# A nanobody against an HMA domain protein

The target was a protein from Candidatus Marinimicrobia containing a heavy-metal-associated (HMA) domain; this sequence may be just one domain of it.

Target: MEKYTFNVEKMTCDGCVARVKAAAESVEHVQHVVVDRSKKLLTLESEIDPSVKIVEQVTAIGYPTEIKTGLFKKLFS

Starting nanobody: QVQLQESGGGSVQPGGSLTLSCAASGYDAIKLVSGWFRQAPGKENEGVAAIIISDGETTYADSVKGRFTISRDNAKDTVYLRMNSLKPEDTAIYYCASLFLDRERGRDYKYWGQGTQVTVSS

Predicted structure:
């Protein structure tokens, strides 16, 4: 079980948070989804790396999404 | 064509300060994270500092914490390394590097600058 983090734009209301959370929860193996609108942050846990699907699903419903997890490690590796 | 251009290197006495810049140009991709690395003579390349472009989160090597500050100006596509309290052991060639996302190909690409010399000697 690994933790994954994303930056999410355009969440301007509490209904937006609910839509983003639901979209992330629809991705297979995803658990413990937390959305923080003020920090523009989506955090979740998964046994299988869901990042491509999360970016696709959340962006598709109108919320531009970028991977944040592992960026330091990727740069330094 | 991504190009990373470092500037701001030079020679200073111990205790001095320098600010390095890394300007990015010529890309049609998303810059995700940028950082600075250094290589001193006879040593391996080591990571110094990095910053996540979207939210400004930073990380530093233990050897530079409290002395170096990384920042970014997204409007200018430039990342900075402010180096204070410089020591002779900070002498190295400093390289910037950035990871970019090509969404059409689904790949991350890391690009390096050509390096700028920093020399700290009395």
């Amino acid at each position: 079980m690994e933790k994954y983090t994303f930056n999410v734009e355009k969440m301007t209301c509490d209904g937006c948070v609910a839509r983003v959370k639901a979209a992330a929860e629809s991705v297979e193996h995803v658990q413990h989804v937390v959305v923080d609108r003020s920090k523009k942050l989506l955090t979740l846990e998964s046994e299988i790396d869901p990042s491509v699907k999360i970016v696709e699903q959340v962006t598709a419903i109108g919320y531009p999404t970028e991977i944040k997890t592992g960026l330091f490690k990727k740069l330094f590796s | 064509q991504v190009q990373l251009q470092e500037s701001g290197g030079g020679s200073v006495q111990p205790g001095g300060s320098l600010t390095l810049s890394c300007a990015a140009s010529g890309y049609d991709a998303i810059k995700l994270v940028s950082g600075w690395f250094r290589q001193a003579p006879g040593k391996e390349n080591e990571g110094v500092a990095a910053i996540i472009i979207s939210d400004g989160e930073t990380t530093y090597a233990d050897s530079v914490k409290g002395r170096f500050t990384i920042s970014r100006d997204n409007a200018k596509d430039t990342v900075y390394l402010r180096m204070n309290s410089l020591k002779p052991e900070d002498t190295a060639i400093y390289y910037c590097a950035s990871l970019f996302l090509d969404r059409e190909r689904g790949r991350d690409y890391k690009y390096w600058g050509q390096g700028t010399q920093v020399t700290v000697s009395s």

The site centred on a helix near the target's C-terminus, where hydrophobic Leu71, Phe72, Leu75 and Phe76 surrounded Lys74, with Glu66 and Lys68 nearby. Numbering runs sequentially along each chain, without an antibody scheme. None of these binders was made or assayed, so all structures and outcomes are predictions. Each candidate carried two substitutions in the nanobody and was compared with the running best.

## CDR2 and its neighbours around the target's helix

The first candidate changed serine 54 to threonine and threonine 58 to tyrosine. Ser54 had hydrogen-bonded to the target's Asn7, while Thr58 only grazed its Phe72. The pair was predicted to boost binding and became the running best. Thr54 lost the hydrogen bond but packed against the target's Asn7 and Glu9, perhaps helped by its extra methyl group. Tyr58 stayed peripheral.

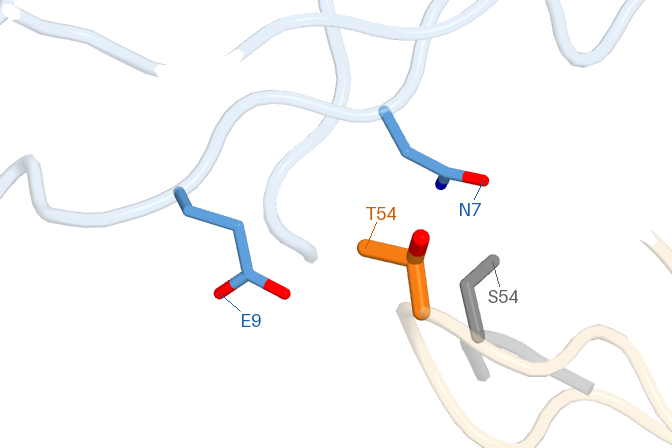
Serine 54 to threonine near target Asn7 and Glu9, with the old side chain gray, the new one orange and target residues blue. Dashes in these pictures mark polar contacts in a single prediction; the text goes by what most predictions agree on, which may be fewer bonds.

Next came isoleucine 52 to valine and aspartate 55 to tyrosine. Ile52 had rested on the target's Leu71 and Phe72, and Asp55 had made a hydrogen bond to its Asn7 and a salt bridge to its Lys68. This candidate was far less likely to bind, by the model, and was dropped. No reliable pose emerged; trading a charge partner for a bulky ring may have contributed.

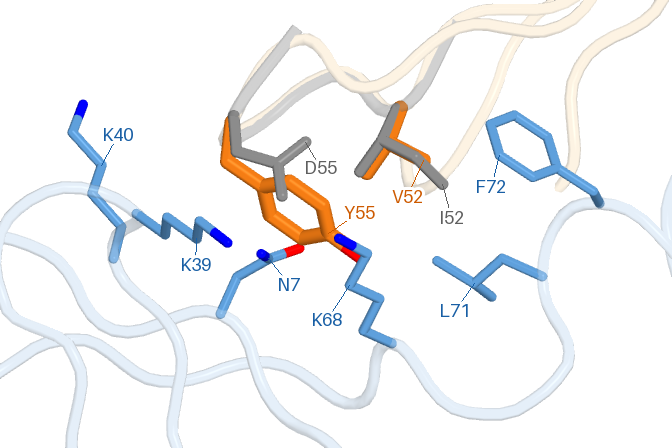
Aspartate 55 to tyrosine and isoleucine 52 to valine, overlaid on the earlier pose near target Asn7, Lys68, Leu71 and Phe72.

Leucine 32 to proline was paired with glutamate 57 to aspartate. Leu32 had touched the target's Glu66 and Leu71, and Glu57 had bridged to its Lys68 while lying against Phe72. The result was superior by the score, and both were kept. Pro32 retained the target's Leu71, and the shorter Asp57 kept the salt bridge but left Phe72. Proline may have stiffened CDR1 in a useful shape.

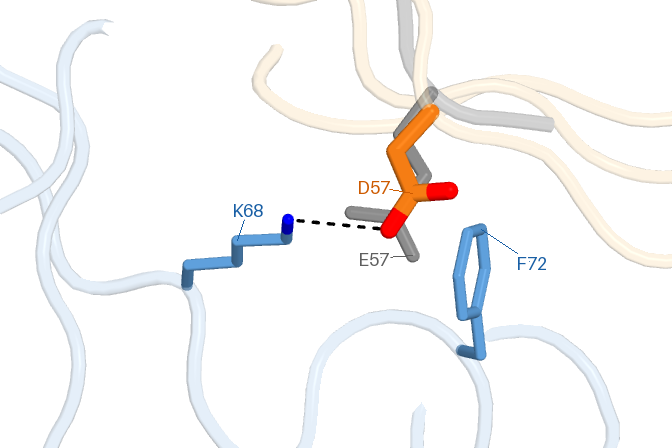
Glutamate 57 to aspartate beside target Lys68 and Phe72.

Isoleucine 52 to valine returned, now with leucine 99 to tyrosine. Ile52 had contacted the target's Lys68, Leu71 and Phe72, and Leu99 its Lys74. Predicted to bind more tightly, this candidate became the running best. Val52 kept both hydrophobic partners, and Tyr99 still lay against the target's Lys74, whose long side chain can suit an aromatic ring. The binder's Leu101 gained the target's Val55 and Ile67, Asp57 reached Phe72, and CDR2 let go of Asn7 and Glu9. The gain may have come from this shift toward hydrophobic surface.

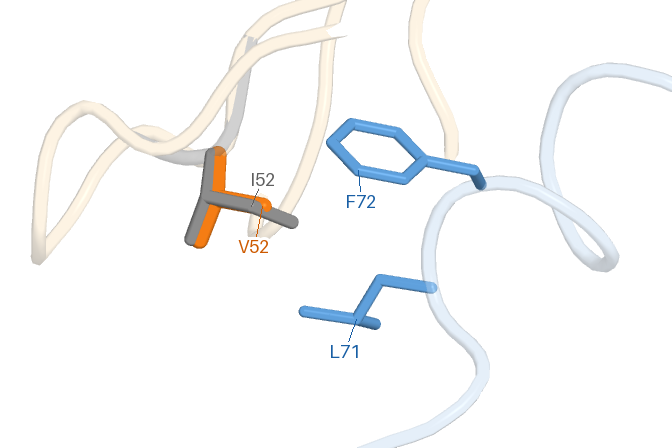
Isoleucine 52 to valine near target Leu71 and Phe72, with the old binder overlaid on the new pose.

## CDR3 beside the target's Lys74

Two reversions followed: aspartate 57 to glutamate and tyrosine 99 to leucine. Asp57 had packed on the target's Phe72, and Tyr99 on its Lys74. Together they were predicted to diminish binding sharply and were discarded. Both contacts survived, and salt bridges to the target's Lys68 formed, but the binder's Leu101 and Arg103 lost the target's Val55. The added charge pairs apparently could not replace that packing.

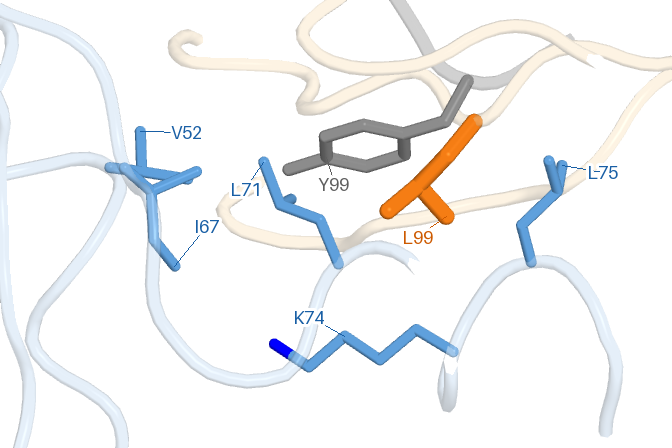
Tyrosine 99 to leucine among target Leu71, Lys74 and Leu75.

Another candidate combined isoleucine 51 to asparagine with tyrosine 99 to arginine. Ile51 had only brushed the target's Phe72, while Tyr99 had leaned on its Lys74. It proved far inferior by the score and was rejected. The model found no convincing pose. Arginine may have repelled the lysine, or asparagine may have unsettled the nanobody's core.

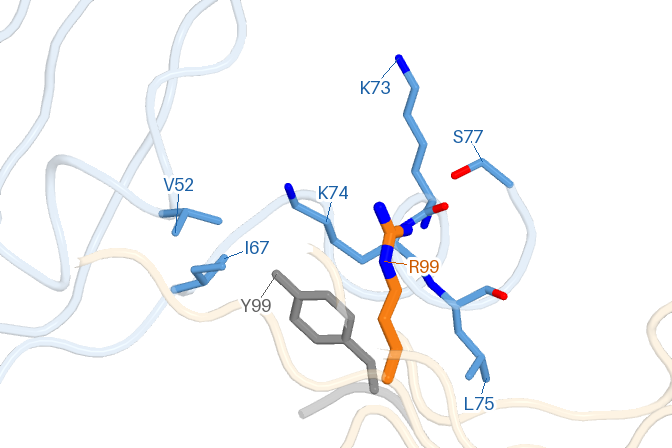
Tyrosine 99 to arginine, overlaid on the earlier pose near target Lys73, Lys74 and Leu75.

Tyrosine 99 to leucine was then tried with aspartate 108 to serine. Both old residues had met the target's Lys74, Asp108 through a salt bridge, and Asp108 had also touched the target's Val52. Much weaker binding was predicted, so the running best stood. Leu99 still reached the lysine, but Ser108 hardly did. Losing both ring and charge probably loosened the hold there.

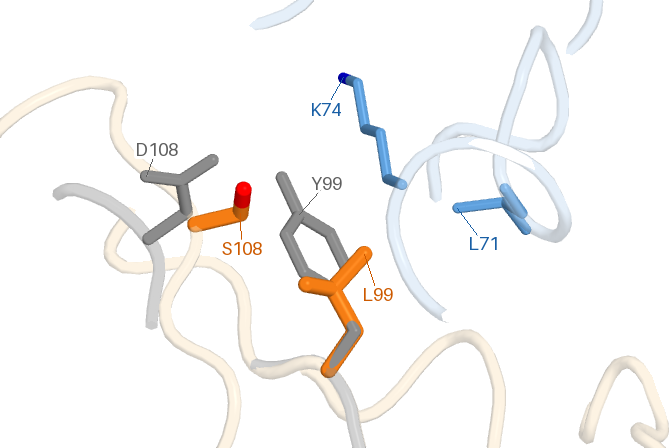
Tyrosine 99 to leucine and aspartate 108 to serine near target Leu71 and Lys74, with the old binder overlaid on the new pose.

Tyrosine 99 to valine came with leucine 101 to valine. Tyr99 had covered the target's Lys74, and Leu101 its Val55 and Ile67. By the model, this candidate was much less likely to bind, and it was set aside. Val99 touched the target's Lys74 and Leu75, but Val101 merely skimmed Glu66, seemingly too short to reach the hydrophobic patch.

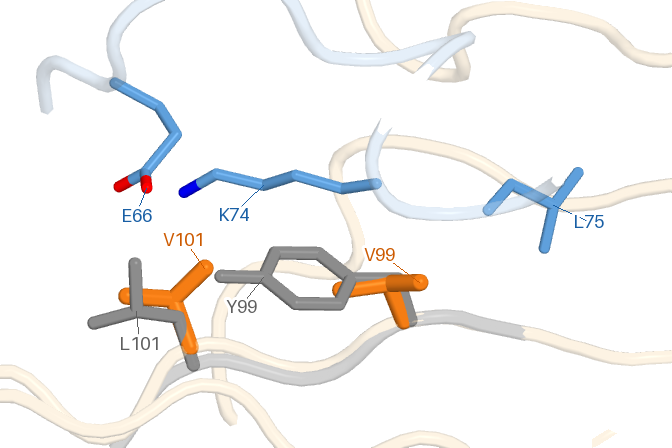
Tyrosine 99 to valine and leucine 101 to valine near target Glu66, Lys74 and Leu75, with the old binder overlaid on the new pose.

## The rim and centre of the interface

Isoleucine 30 to glutamine was joined by glycine 106 to leucine. Ile30 had packed against the target's Glu66, and Gly106 had sat at the edge of its Val52 and Glu56. The pair was predicted to diminish binding greatly and was not kept. With no dependable pose, the cause was uncertain, though replacing a flexible glycine could have distorted CDR3.

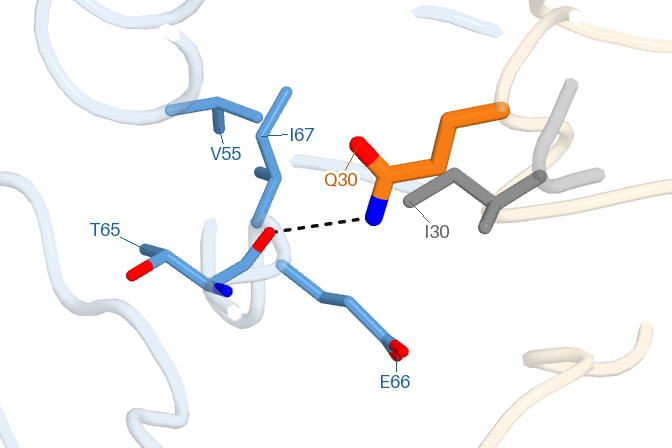
Isoleucine 30 to glutamine near target Thr65, Glu66 and Ile67.

The next substitutions were alanine 50 to methionine and leucine 101 to tyrosine. Ala50 had nestled against the target's Phe72 and Phe76, and Leu101 against its Val55 and Ile67. This candidate was far inferior by the score and was dropped. It could not be placed with confidence; either larger side chain might have crowded a snug contact.

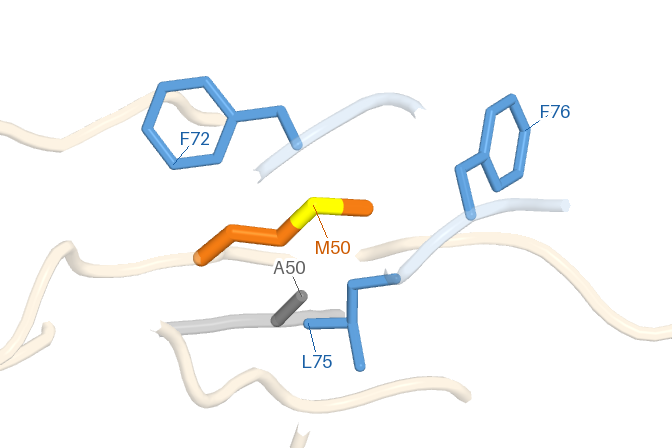
Alanine 50 to methionine beside target Phe72, Leu75 and Phe76.

Isoleucine 30 to leucine accompanied tyrosine 58 to arginine. Ile30 had touched the target's Glu66, while Tyr58 had scarcely met its Phe72. The candidate was predicted to bind far more weakly, leaving the running best unchanged. Leu30 made no stable contact, and Arg58 remained marginal. Salt bridges to the target's Lys68 appeared, but the binder's Leu101 lost both hydrophobic partners, suggesting a less favorable seating.

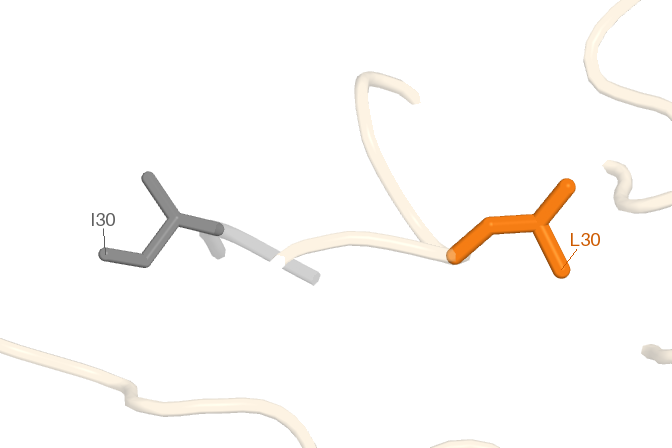
Isoleucine 30 to leucine, with the old binder overlaid on the new pose and no target residue close enough to draw.

## CDR3 across the target's helices and strand

Tyrosine 58 to threonine was combined with arginine 103 to glutamate. Tyr58 had grazed the target's Phe72; Arg103 had lain along its Val55 and Thr59 and hydrogen-bonded to the Thr65 backbone. A large fall in binding was predicted, and neither was retained. Thr58 stayed peripheral. Glu103 kept the target's Val55 but lost the hydrogen bond and met Glu56, where like charges probably repelled.

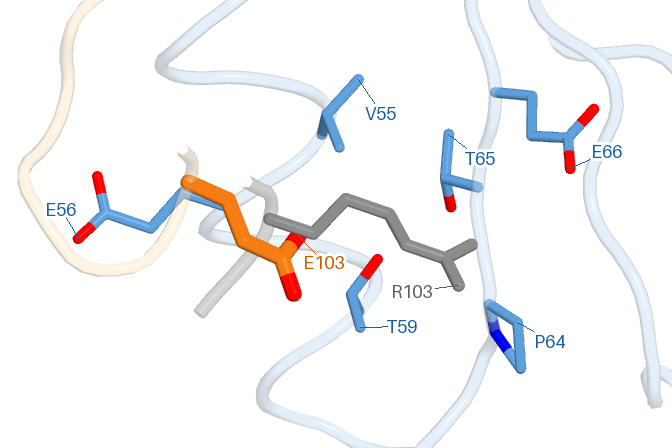
Arginine 103 to glutamate near target Val55, Glu56, Thr59 and Thr65.

Then came tyrosine 99 to methionine and aspartate 108 to valine. Tyr99 had packed on the target's Lys74, and Asp108 had bridged to it and touched the target's Val52. The model rated binding far less likely, so the running best held. Both new residues touched the lysine, and Met99 added the target's Leu75. Despite new salt bridges elsewhere, losing the one to Lys74, along with packing on the target's Val55, plausibly cost more.

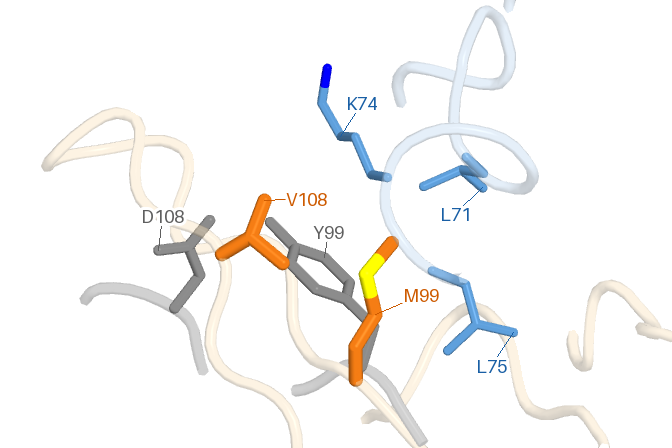
Tyrosine 99 to methionine and aspartate 108 to valine near target Leu71, Lys74 and Leu75, with the old binder overlaid on the new pose.

Isoleucine 51 to threonine was tried with arginine 103 to lysine. Ile51 had lightly touched the target's Phe72, and Arg103 had engaged its Val55, Thr59 and Thr65 backbone. By the score this candidate was far inferior, and it was rejected. Both new residues kept the old contacts, which therefore did not explain the result.

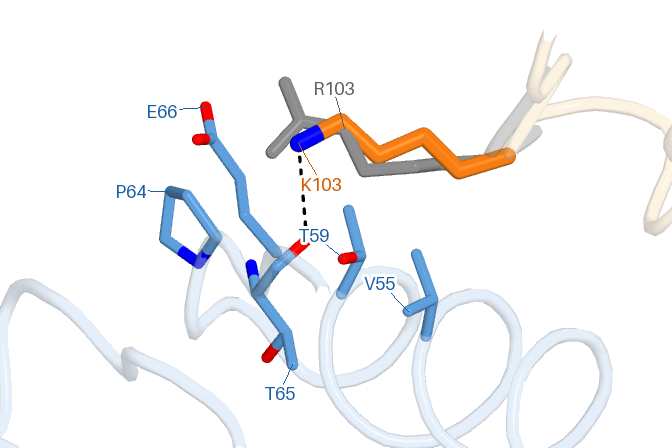
Arginine 103 to lysine near target Val55, Thr59 and Thr65.

## The nanobody's face opposite the target's aromatic residues

Glycine 35 to valine was paired with tyrosine 58 to asparagine. The old residues had only skirted the target's Leu75 and Phe72, respectively. Predicted binding was much weaker, and the pair was discarded. No trustworthy pose resulted; valine may have filled space that the target's helix needed.

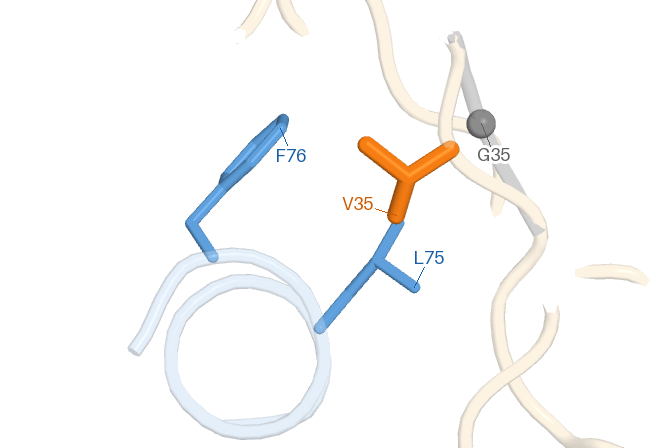
Glycine 35 to valine, overlaid on the earlier pose near target Leu75 and Phe76.

Alanine 50 to isoleucine came with leucine 101 to valine. Ala50 had contacted the target's Phe72 and Phe76, and Leu101 its Val55 and Ile67. These were predicted to diminish binding severely and were not adopted. The pose was unresolved, but isoleucine could have crowded the rings while valine fell short of its partners.

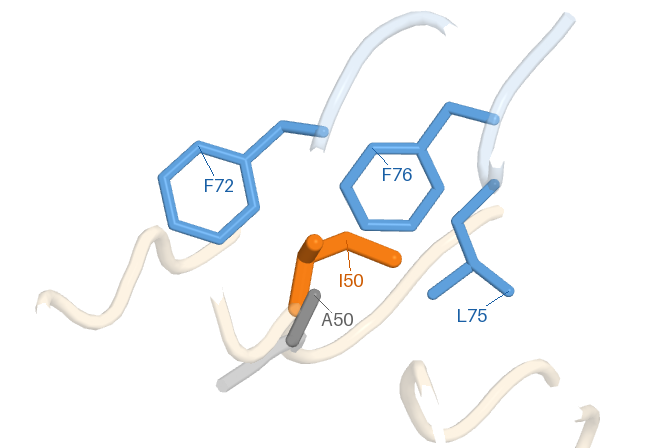
Alanine 50 to isoleucine, overlaid on the earlier pose near target Phe72, Leu75 and Phe76.

## What the target asks of a binder

The overall best was the fourth candidate, carrying Pro32, Val52, Thr54, Asp57, Tyr58 and Tyr99. It had a confidently modelled interface and was predicted to bind far more tightly than the starting nanobody.

Final nanobody: QVQLQESGGGSVQPGGSLTLSCAASGYDAIKPVSGWFRQAPGKENEGVAAIVITDGDYTYADSVKGRFTISRDNAKDTVYLRMNSLKPEDTAIYYCASYFLDRERGRDYKYWGQGTQVTVSS

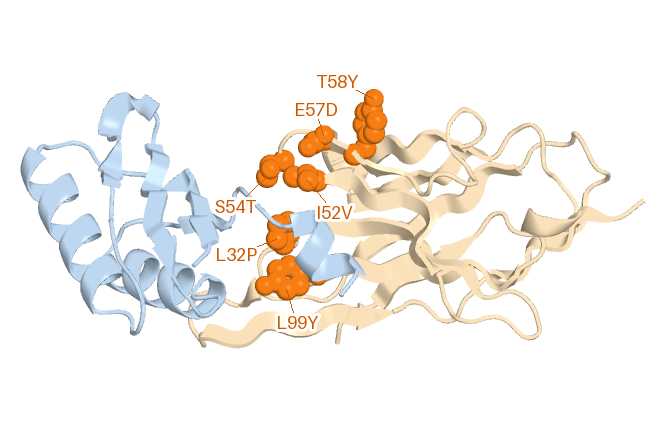
The final complex, with the target pale blue, the binder pale orange and side chains differing from the start as orange spheres.

Because substitutions came in pairs, individual preferences remain inferences. The predictions favored cradling the target's Leu71, Phe72, Leu75 and Phe76 with the binder's compact Pro32, Val33, Ala50, Val52 and Thr59, alongside Phe37. At the target's Lys74, they favored a ring and a negative charge, supplied by Tyr99 and Asp108. Leu101 suited the target's Val55 and Ile67, and Ile30 rested on its Glu66. Long, positive side chains reached the target's backbone: Arg103 at Thr65, and Lys110 at Leu75 and Ser77.

The predictions argued against bulk at binder positions 35, 50 and 106, polar residues at 51, replacing Tyr99, resizing Leu101, neutralizing Asp108 and putting an acid at 103. Extra salt bridges to the target's Lys68 did not rescue candidates whose CDR3 had lost its hydrophobic packing.